The target is a DUF2218 domain-containing protein from Corynebacterium: MTTESTAHVITDRPGRYGKQLTSHLGRRLQSSWDAEAEHGQITFGGEEFSGGLVGEVTLTAAEGTLLLELTTEEQHVEQIESVVGRHLVGFGKKDELNVSFERSNGTAGTSYTAADAPGPKPREER

The starting binder is a nanobody (VHH) of 113 residues: QVQLVESGGGLVQPGRSLRLSCAASGYKLNLFKMAWYRQAPGKQRELVASITPLGLTFYADSVKGRFTISRDNGKNTVYLQMNSLKPEDTAVYYCNVRALNYWGQGTQVTVSS

Predicted starting complex, target first:
């Protein structure tokens, strides 16, 4: 069973971030970016996901906004929101990007800010 | 320049089937998520189904098990197979590409005895 999850990321550089995200995640996942359409997609699947397609994200740059549209197996929605959201806020630290997901299943989507960016794994301390 | 043209609507009795088509022209939409919405008289437009570029589907609870969305990227076309139709399915059905904010003109489906 799938759910939809959507984020509108406010930025004056939506194409830059869309291309950057698809390029970065494309090193491990199938992805594409069409510069003329300012549109791309990322596929979540393979052995990490039991060998099947479990999620797909489309990305579209519009004026002032990067639109993220996730269609994901319900059990993976938070994981995929986290991968997409955390990487974007990491790329956009100087722009202080915010990524907030709204889900079609009535549960609260996750939200991300610069503090949630992926970084070097810290040494364990409390 | 992108145009979406729905077809296949009509008047049918409850329990029958219809197949809607949405033909797109002006751009290849194979990498875009496509959706069907419907709007009944006096009601707000609601999402019925969507399909991703690689075929992941979503269905509203009211149509699960009865409706099937599919796409044929070679024909730049999206379909909605509607089985076991009920009077509550009576609406204008619209094809949509949310990422581009393109909507078709709609096709009427009427389910009545």
């Amino acid at each position: 069973m799938t759910t939809e999850s959507t984020a509108h990321v406010i930025t004056d550089r939506p194409g830059r971030y869309g291309k950057q995200l698809t390029s970065h995640l494309g090193r491990r996942l199938q992805s594409s970016w069409d510069a003329e359409a300012e549109h791309g997609q990322i596929t979540f699947g393979g052995e990490e996901f039991s060998g099947g397609l479990v999620g797909e994200v489309t990305l579209t740059a519009a004026e002032g906004t990067l639109l993220l549209e996730l269609t994901t197996e319900e059990q993976h929605v938070e994981q995929i929101e986290s991968v997409v959201g955390r990487h974007l806020v990491g790329f956009g630290k100087k722009d202080e990007l915010n990524v907030s997901f709204e889900r079609s299943n009535g549960t609260a989507g996750t939200s991300y800010t610069a503090a949630d960016a992926p970084g070097p794994k810290p040494r364990e301390e409390r | 320049q992108v145009q979406l043209v729905e077809s296949g609507g009509g008047l049918v009795q409850p329990g029958r089937s219809l197949r809607l088509s949405c033909a797109a022209s002006g751009y290849k939409l194979n990498l875009f998520k496509m959706a069907w919405y419907r709007q009944a008289p006096g009601k707000q437009r609601e999402l019925v189904a969507s399909i991703t570029p690689l075929g992941l589907t979503f269905y509203a609870d009211s149509v699960k098990g009865r409706f099937t969305i599919s796409r044929d990227n070679g024909k730049n076309t999206v379909y909605l197979q509607m089985n076991s139709l009920k009077p509550e399915d009576t609406a204008v059905y619209y094809c949509n590409v949310r990422a581009l904010n393109y909507w078709g003109q709609g096709t009427q489906v009427t389910v009545s005895s």

The site lies mostly on the target's strands, where acidic Glu4, Glu56 and Glu69 sit among threonines and other polar residues. The binder reaches it mainly through its three binding loops, CDR1 to CDR3. Numbering runs sequentially along each chain, following no antibody scheme, and residues below belong to the binder unless identified as the target's. All structures and binding outcomes here are computed, not measured.

## Design 1

Carrying arginine in place of Leu31 and tyrosine in place of Phe58, the nanobody is predicted to bind more strongly than the starting design, and becomes the current lead. In CDR1, residue 31 keeps its backbone hydrogen bond to target His39. In CDR2, the ring at 58 stays against target Thr3, Glu4 and Ser104 but leaves target Thr2. These contacts do not explain the gain.

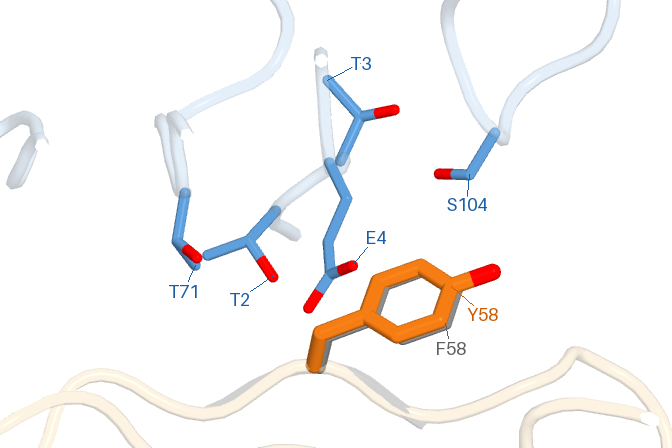
Tyrosine (orange) in place of Phe58 (gray), with target Thr2, Thr3, Glu4 and Ser104 (blue). Here and below, any dashes link polar atoms that lie close in one sampled model; the text counts only contacts that most of the models share.

## Design 2

With glutamine in place of Arg31 and proline in place of Tyr58, the modelled complex is looser than the current lead's. Gln31 preserves the backbone bond, but Pro58 gives up target Thr3 and Ser104, and neighbouring Thr57 loses its backbone hydrogen bond to target Thr2. Proline may distort this stretch as well as remove the aromatic surface.

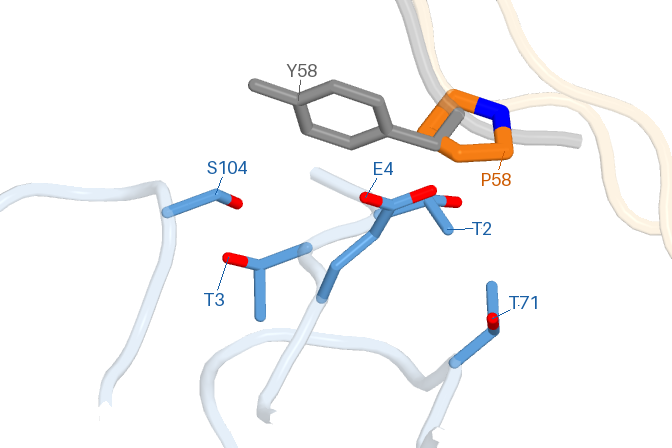
Proline in place of Tyr58, near target Thr2, Glu4 and Thr71.

## Design 3

Predicted affinity with isoleucine in place of Ser50 and glycine in place of Pro53 turns out far lower. Ile50 touches target Glu4 but cannot donate serine's hydrogen bond, while Gly53 leaves target Thr58 and only grazes target Glu56. The disruption extends beyond CDR2: Lys33 loses its salt bridge to target Glu69, and Arg31 its bond to target His39. Either mutation could be responsible.

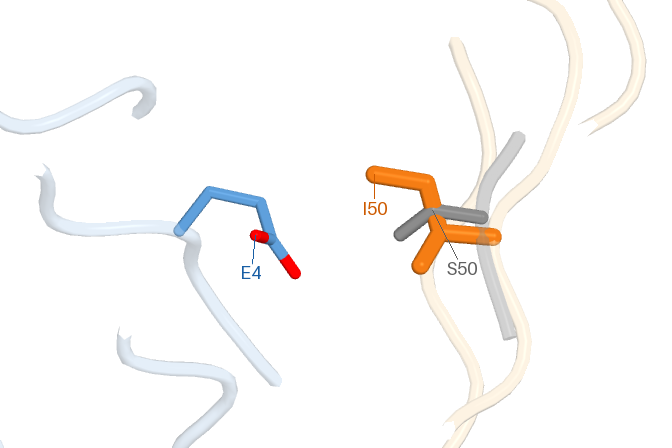
Isoleucine in place of Ser50, beside target Glu4.

## Design 4

Introducing aspartate in place of Tyr58 gives a large decline in predicted binding. Contacts with target Thr3 and Ser104 disappear, and a negative charge now sits close to target Glu4. Repulsion probably compounds the loss of the ring.

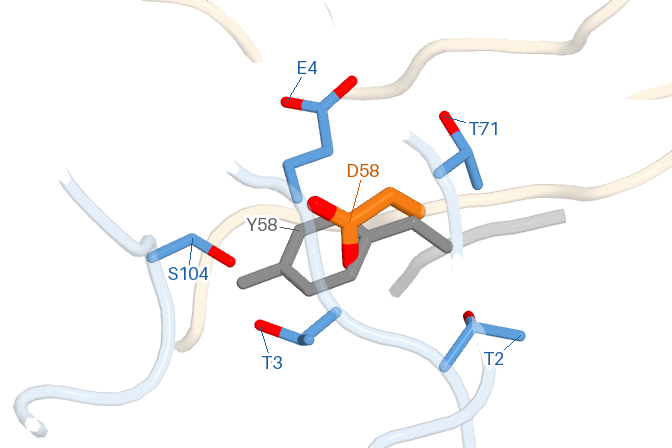
Aspartate in place of Tyr58, near target Thr3, Glu4 and Ser104.

## Design 5

Carrying tyrosine in place of Leu54, the nanobody is expected to bind more strongly, and becomes the current lead. This CDR2 residue retains leucine's packing against target Thr43 and Glu56, and its backbone bond to the latter. It also reaches target Gln41 and hydrogen bonds to target Gln30. A larger ring with a polar tip appears to suit these glutamines.

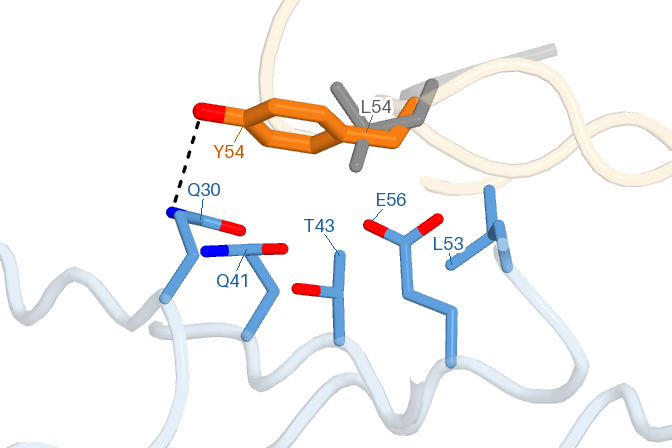
Tyrosine in place of Leu54, among target Gln30, Gln41, Thr43 and Glu56.

## Design 6

The complex bearing lysine in place of Thr52 and leucine in place of Tyr54 is predicted to be looser than the current lead's. Lys52 trades threonine's hydrogen bond to target Glu56 for bonds to target Thr58 and the backbone of target Glu69. Leu54 forfeits target Gln30 and Gln41. Undoing the previous gain could account for the decline, leaving lysine's effect uncertain.

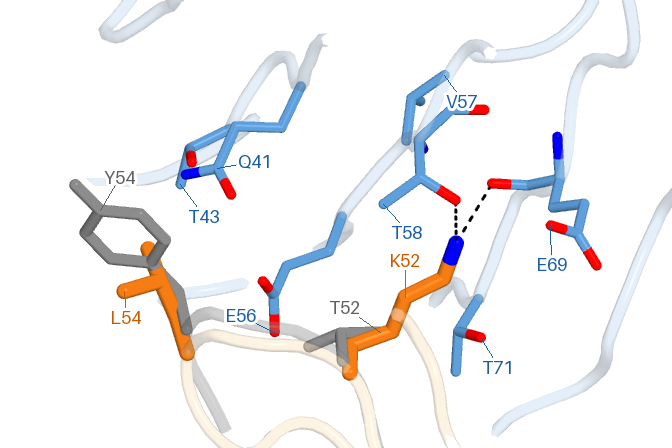
Lysine in place of Thr52 and leucine in place of Tyr54, near target Gln41, Glu56 and Thr58.

## Design 7

Computed affinity with tyrosine in place of Lys33 is far lower. In the current lead, this CDR1 lysine forms salt bridges with target Glu4 and Glu69, which a neutral ring cannot reproduce. The variant has no reliable placement on the target, so lost charge pairing is a plausible cause rather than a demonstrated one.

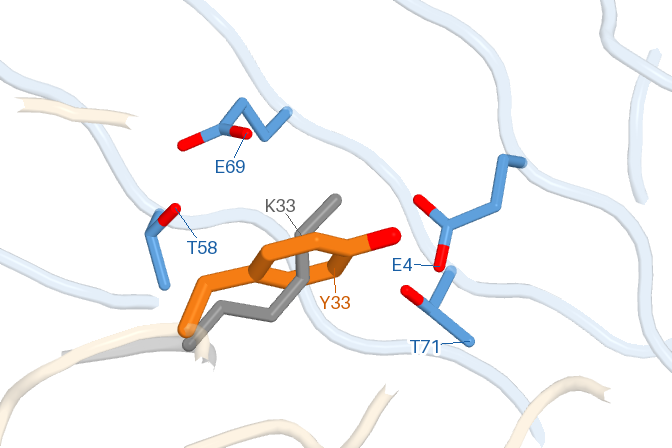
Tyrosine in place of Lys33, overlaid on the current lead's pose beside target Glu4 and Glu69.

## Design 8

Introducing isoleucine in place of Lys33 and leucine in place of Tyr54 sharply reduces predicted binding. Ile33 rests against target Thr58 and Glu69 but offers no countercharge, and Leu54 again loses the target glutamines. A new salt bridge from CDR3 Arg98 to target Glu4 does not compensate. The drop exceeds that of design 6, which shares Leu54, suggesting a substantial cost at position 33.

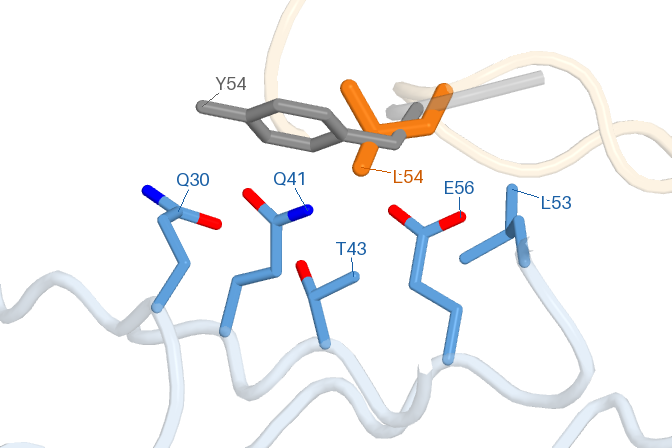
Leucine in place of Tyr54, near target Gln30, Gln41 and Glu56.

## Design 9

Carrying phenylalanine in place of Tyr58, the nanobody is predicted to bind about as well as the current lead, which is retained. Either ring lies against target Thr3, Glu4 and Ser104, so the hydroxyl seems dispensable. This hints that Arg31 supplies the gain in design 1, although position 54 now differs.

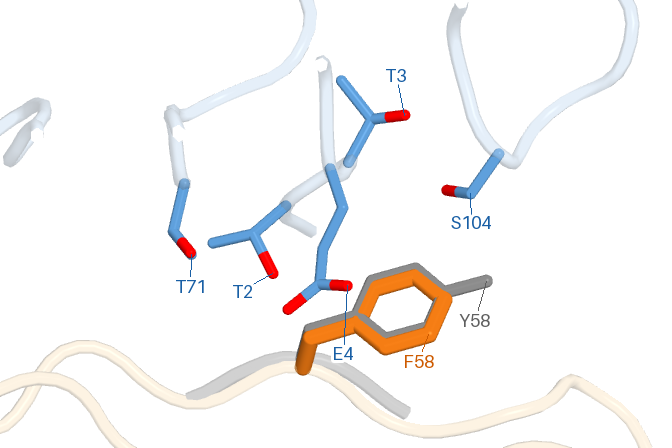
Phenylalanine in place of Tyr58, near target Thr3, Glu4 and Ser104.

## Design 10

With asparagine in place of Pro53 and serine in place of Tyr54, the modelled complex is much looser. Both new residues hydrogen bond to target Glu56, but proline's contact with target Thr58 is gone, as are tyrosine's with target Gln30, Gln41 and Thr43. Extra polar bonds apparently cannot replace this packing, and the loop may also lose rigidity.

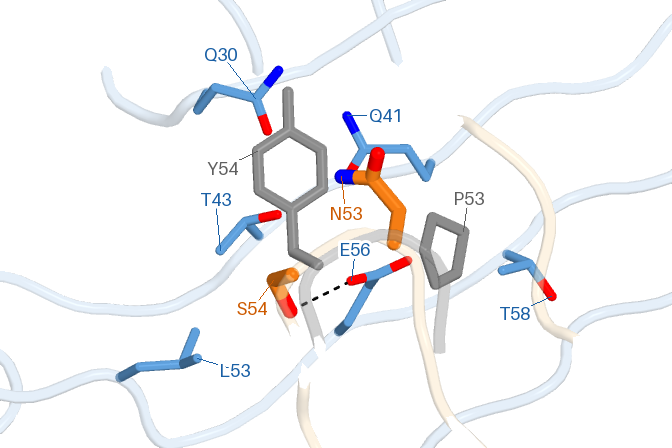
Asparagine in place of Pro53 and serine in place of Tyr54, near target Gln30, Glu56 and Thr58.

## Design 11

Predicted affinity with phenylalanine in place of Arg31 and isoleucine in place of Lys33 turns out far lower. Phe31 keeps the backbone bond to target His39 but lacks the hydrogen bond that the current lead's arginine makes to target Ser32. Ile33 removes the salt bridges, and the binder shifts on the target. The result fits a need for charge at 33, without isolating it.

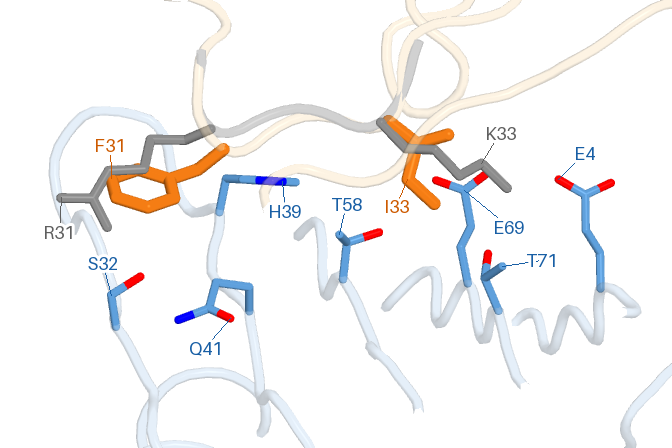
Phenylalanine in place of Arg31 and isoleucine in place of Lys33, near target Glu4, Ser32, His39 and Glu69.

## Design 12

Introducing isoleucine in place of Leu29 and tyrosine in place of Phe32 improves predicted binding, and both CDR1 mutations join the current lead. Neither residue at 29 makes a lasting target contact, and either ring at 32 rests on target His39. Elsewhere, framework Leu47 now meets target Glu4 and Arg98 meets target Leu67, while Arg31 releases target Ser32. A subtle loop adjustment is possible, but the mutated residues' own contacts offer no explanation.

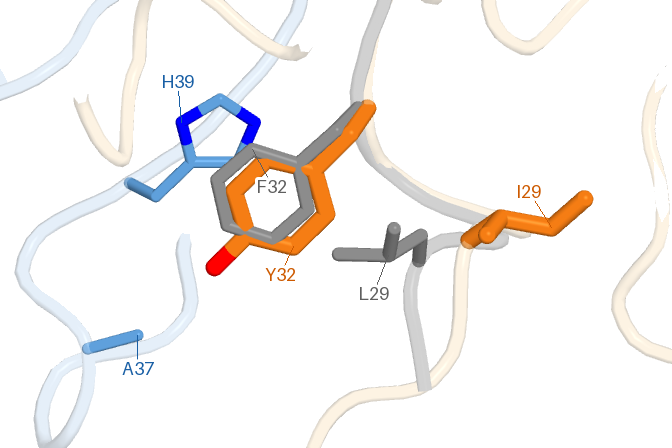
Isoleucine in place of Leu29 and tyrosine in place of Phe32, with target Ala37 and His39.

## Design 13

Carrying methionine in place of Leu56 and arginine in place of Tyr58, the nanobody is expected to bind more weakly than the current lead. Met56 adds target Val54 and Thr72 to leucine's contacts. Arg58 forms a salt bridge with target Glu4 and a hydrogen bond to target Ser104, but leaves target Thr3. Lys33, Leu47 and Pro53 also lose some packing, which may outweigh the additions.

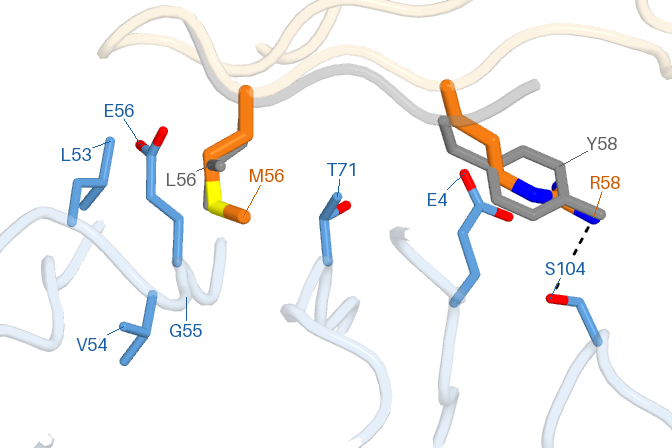
Methionine in place of Leu56 and arginine in place of Tyr58, near target Glu4, Val54, Thr71 and Ser104.

## Design 14

With phenylalanine in place of Tyr58, now alongside Ile29 and Tyr32, the modelled complex is about as tight as the current lead's. The ring exchanges target Ser104 for target Thr2 while still covering target Thr3 and Glu4, which seems to be its main role. Tyr58 stays.

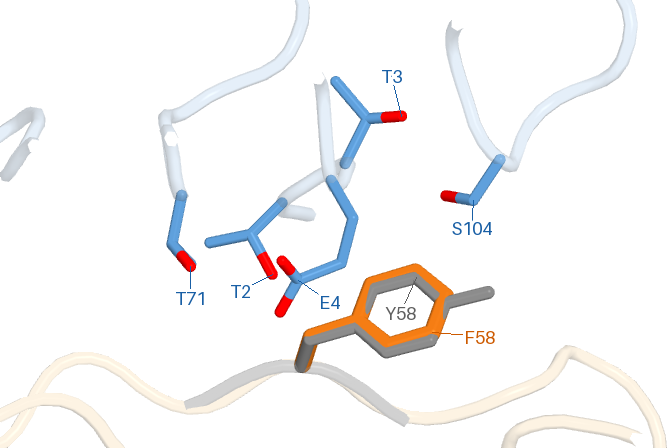
Phenylalanine in place of Tyr58, near target Thr2, Thr3, Glu4 and Ser104.

## Design 15

Computed affinity with tyrosine in place of Lys33 is again far lower, and the binding geometry is too uncertain to interpret. The neighbouring CDR1 mutations apparently do not relieve the dependence on lysine's salt bridges to target Glu4 and Glu69.

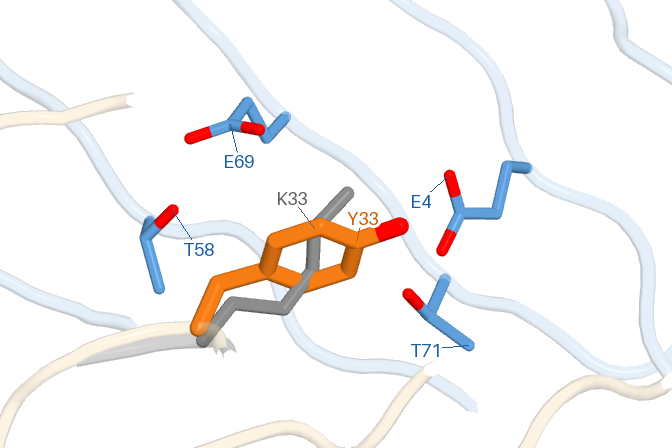
Tyrosine in place of Lys33, superimposed on the current lead's pose near target Glu4 and Glu69.

## Design 16

Introducing phenylalanine in place of Tyr32 and tyrosine in place of Thr52 lowers predicted binding. Phe32 still meets target His39. Tyr52 touches more of the target, hydrogen bonding to its Glu4 and Leu70 backbone, but loses threonine's bond to target Glu56. Thr57 also loses its bond to target Thr2. The bulky ring may displace CDR2, although the reversal at 32 could contribute.

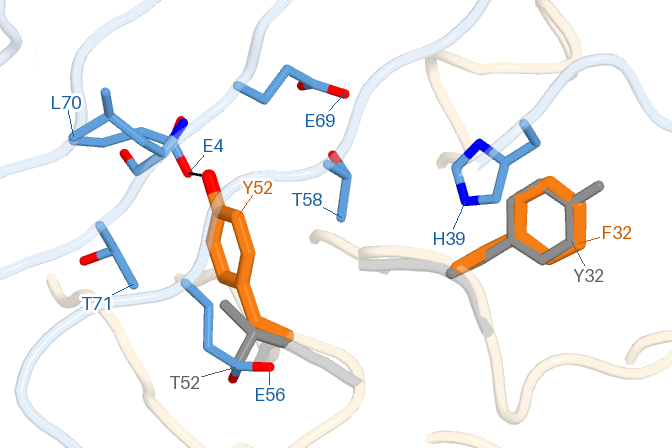
Phenylalanine in place of Tyr32 and tyrosine in place of Thr52, near target Glu4, His39, Glu56 and Leu70.

## Design 17

Carrying glutamate in place of Tyr54 and leucine in place of Ala99, the nanobody is predicted to bind far more weakly. No dependable structure of the complex emerges. Glutamate would remove the ring and bring negative charge near target Glu56, while leucine might crowd target Thr60, which the CDR3 alanine touches. Their effects cannot be separated.

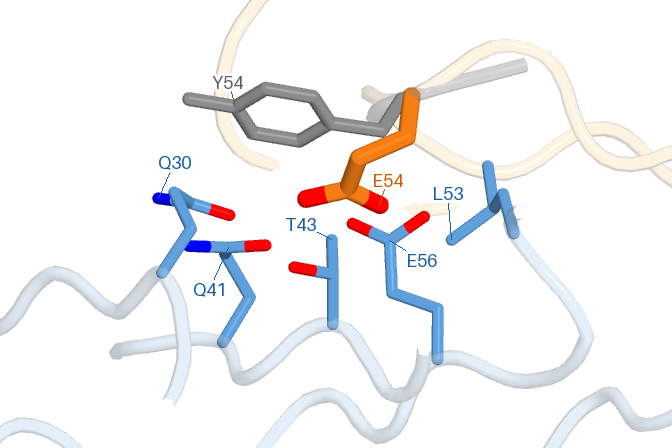
Glutamate in place of Tyr54, overlaid on the current lead's pose near target Gln30, Gln41 and Glu56.

## Final design

Design 12 is the best overall, with predicted binding far stronger than at the start and a confidently modelled interface. It carries Ile29, Arg31, Tyr32, Tyr54 and Tyr58: QVQLVESGGGLVQPGRSLRLSCAASGYKINRYKMAWYRQAPGKQRELVASITPYGLTYYADSVKGRFTISRDNGKNTVYLQMNSLKPEDTAVYYCNVRALNYWGQGTQVTVSS

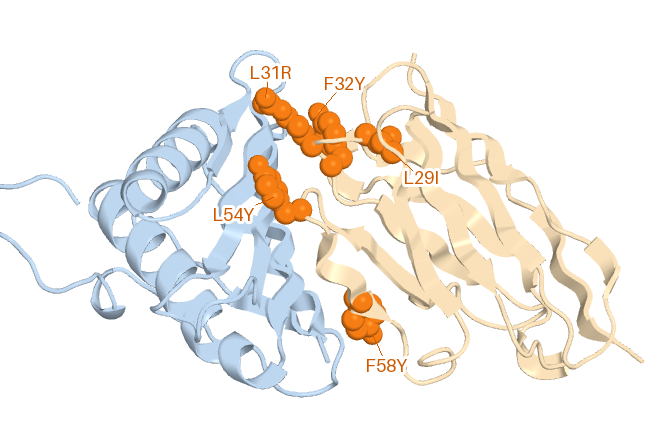
The final complex, with the target pale blue, the binder pale orange and the mutated side chains as orange spheres.

The predictions favor a binder that pairs Lys33 with target Glu4 and Glu69 and lays aromatic CDR2 side chains on the surrounding polar surface. Position 54 does best with tyrosine, which reaches target Gln30 and Gln41, while 58 accepts tyrosine or phenylalanine over target Thr3 and Glu4. Paired mutations give less direct support for Ile29, Arg31 and Tyr32, for small hydroxyl-bearing residues at 50 and 52, and for proline at 53.

The predictions disfavor neutral replacements for Lys33, loss of either aromatic ring in CDR2, and acidic residues beside the target's glutamates. Added contacts alone are a poor guide, since several designs gain new ones while losing established ones and are predicted to bind more weakly.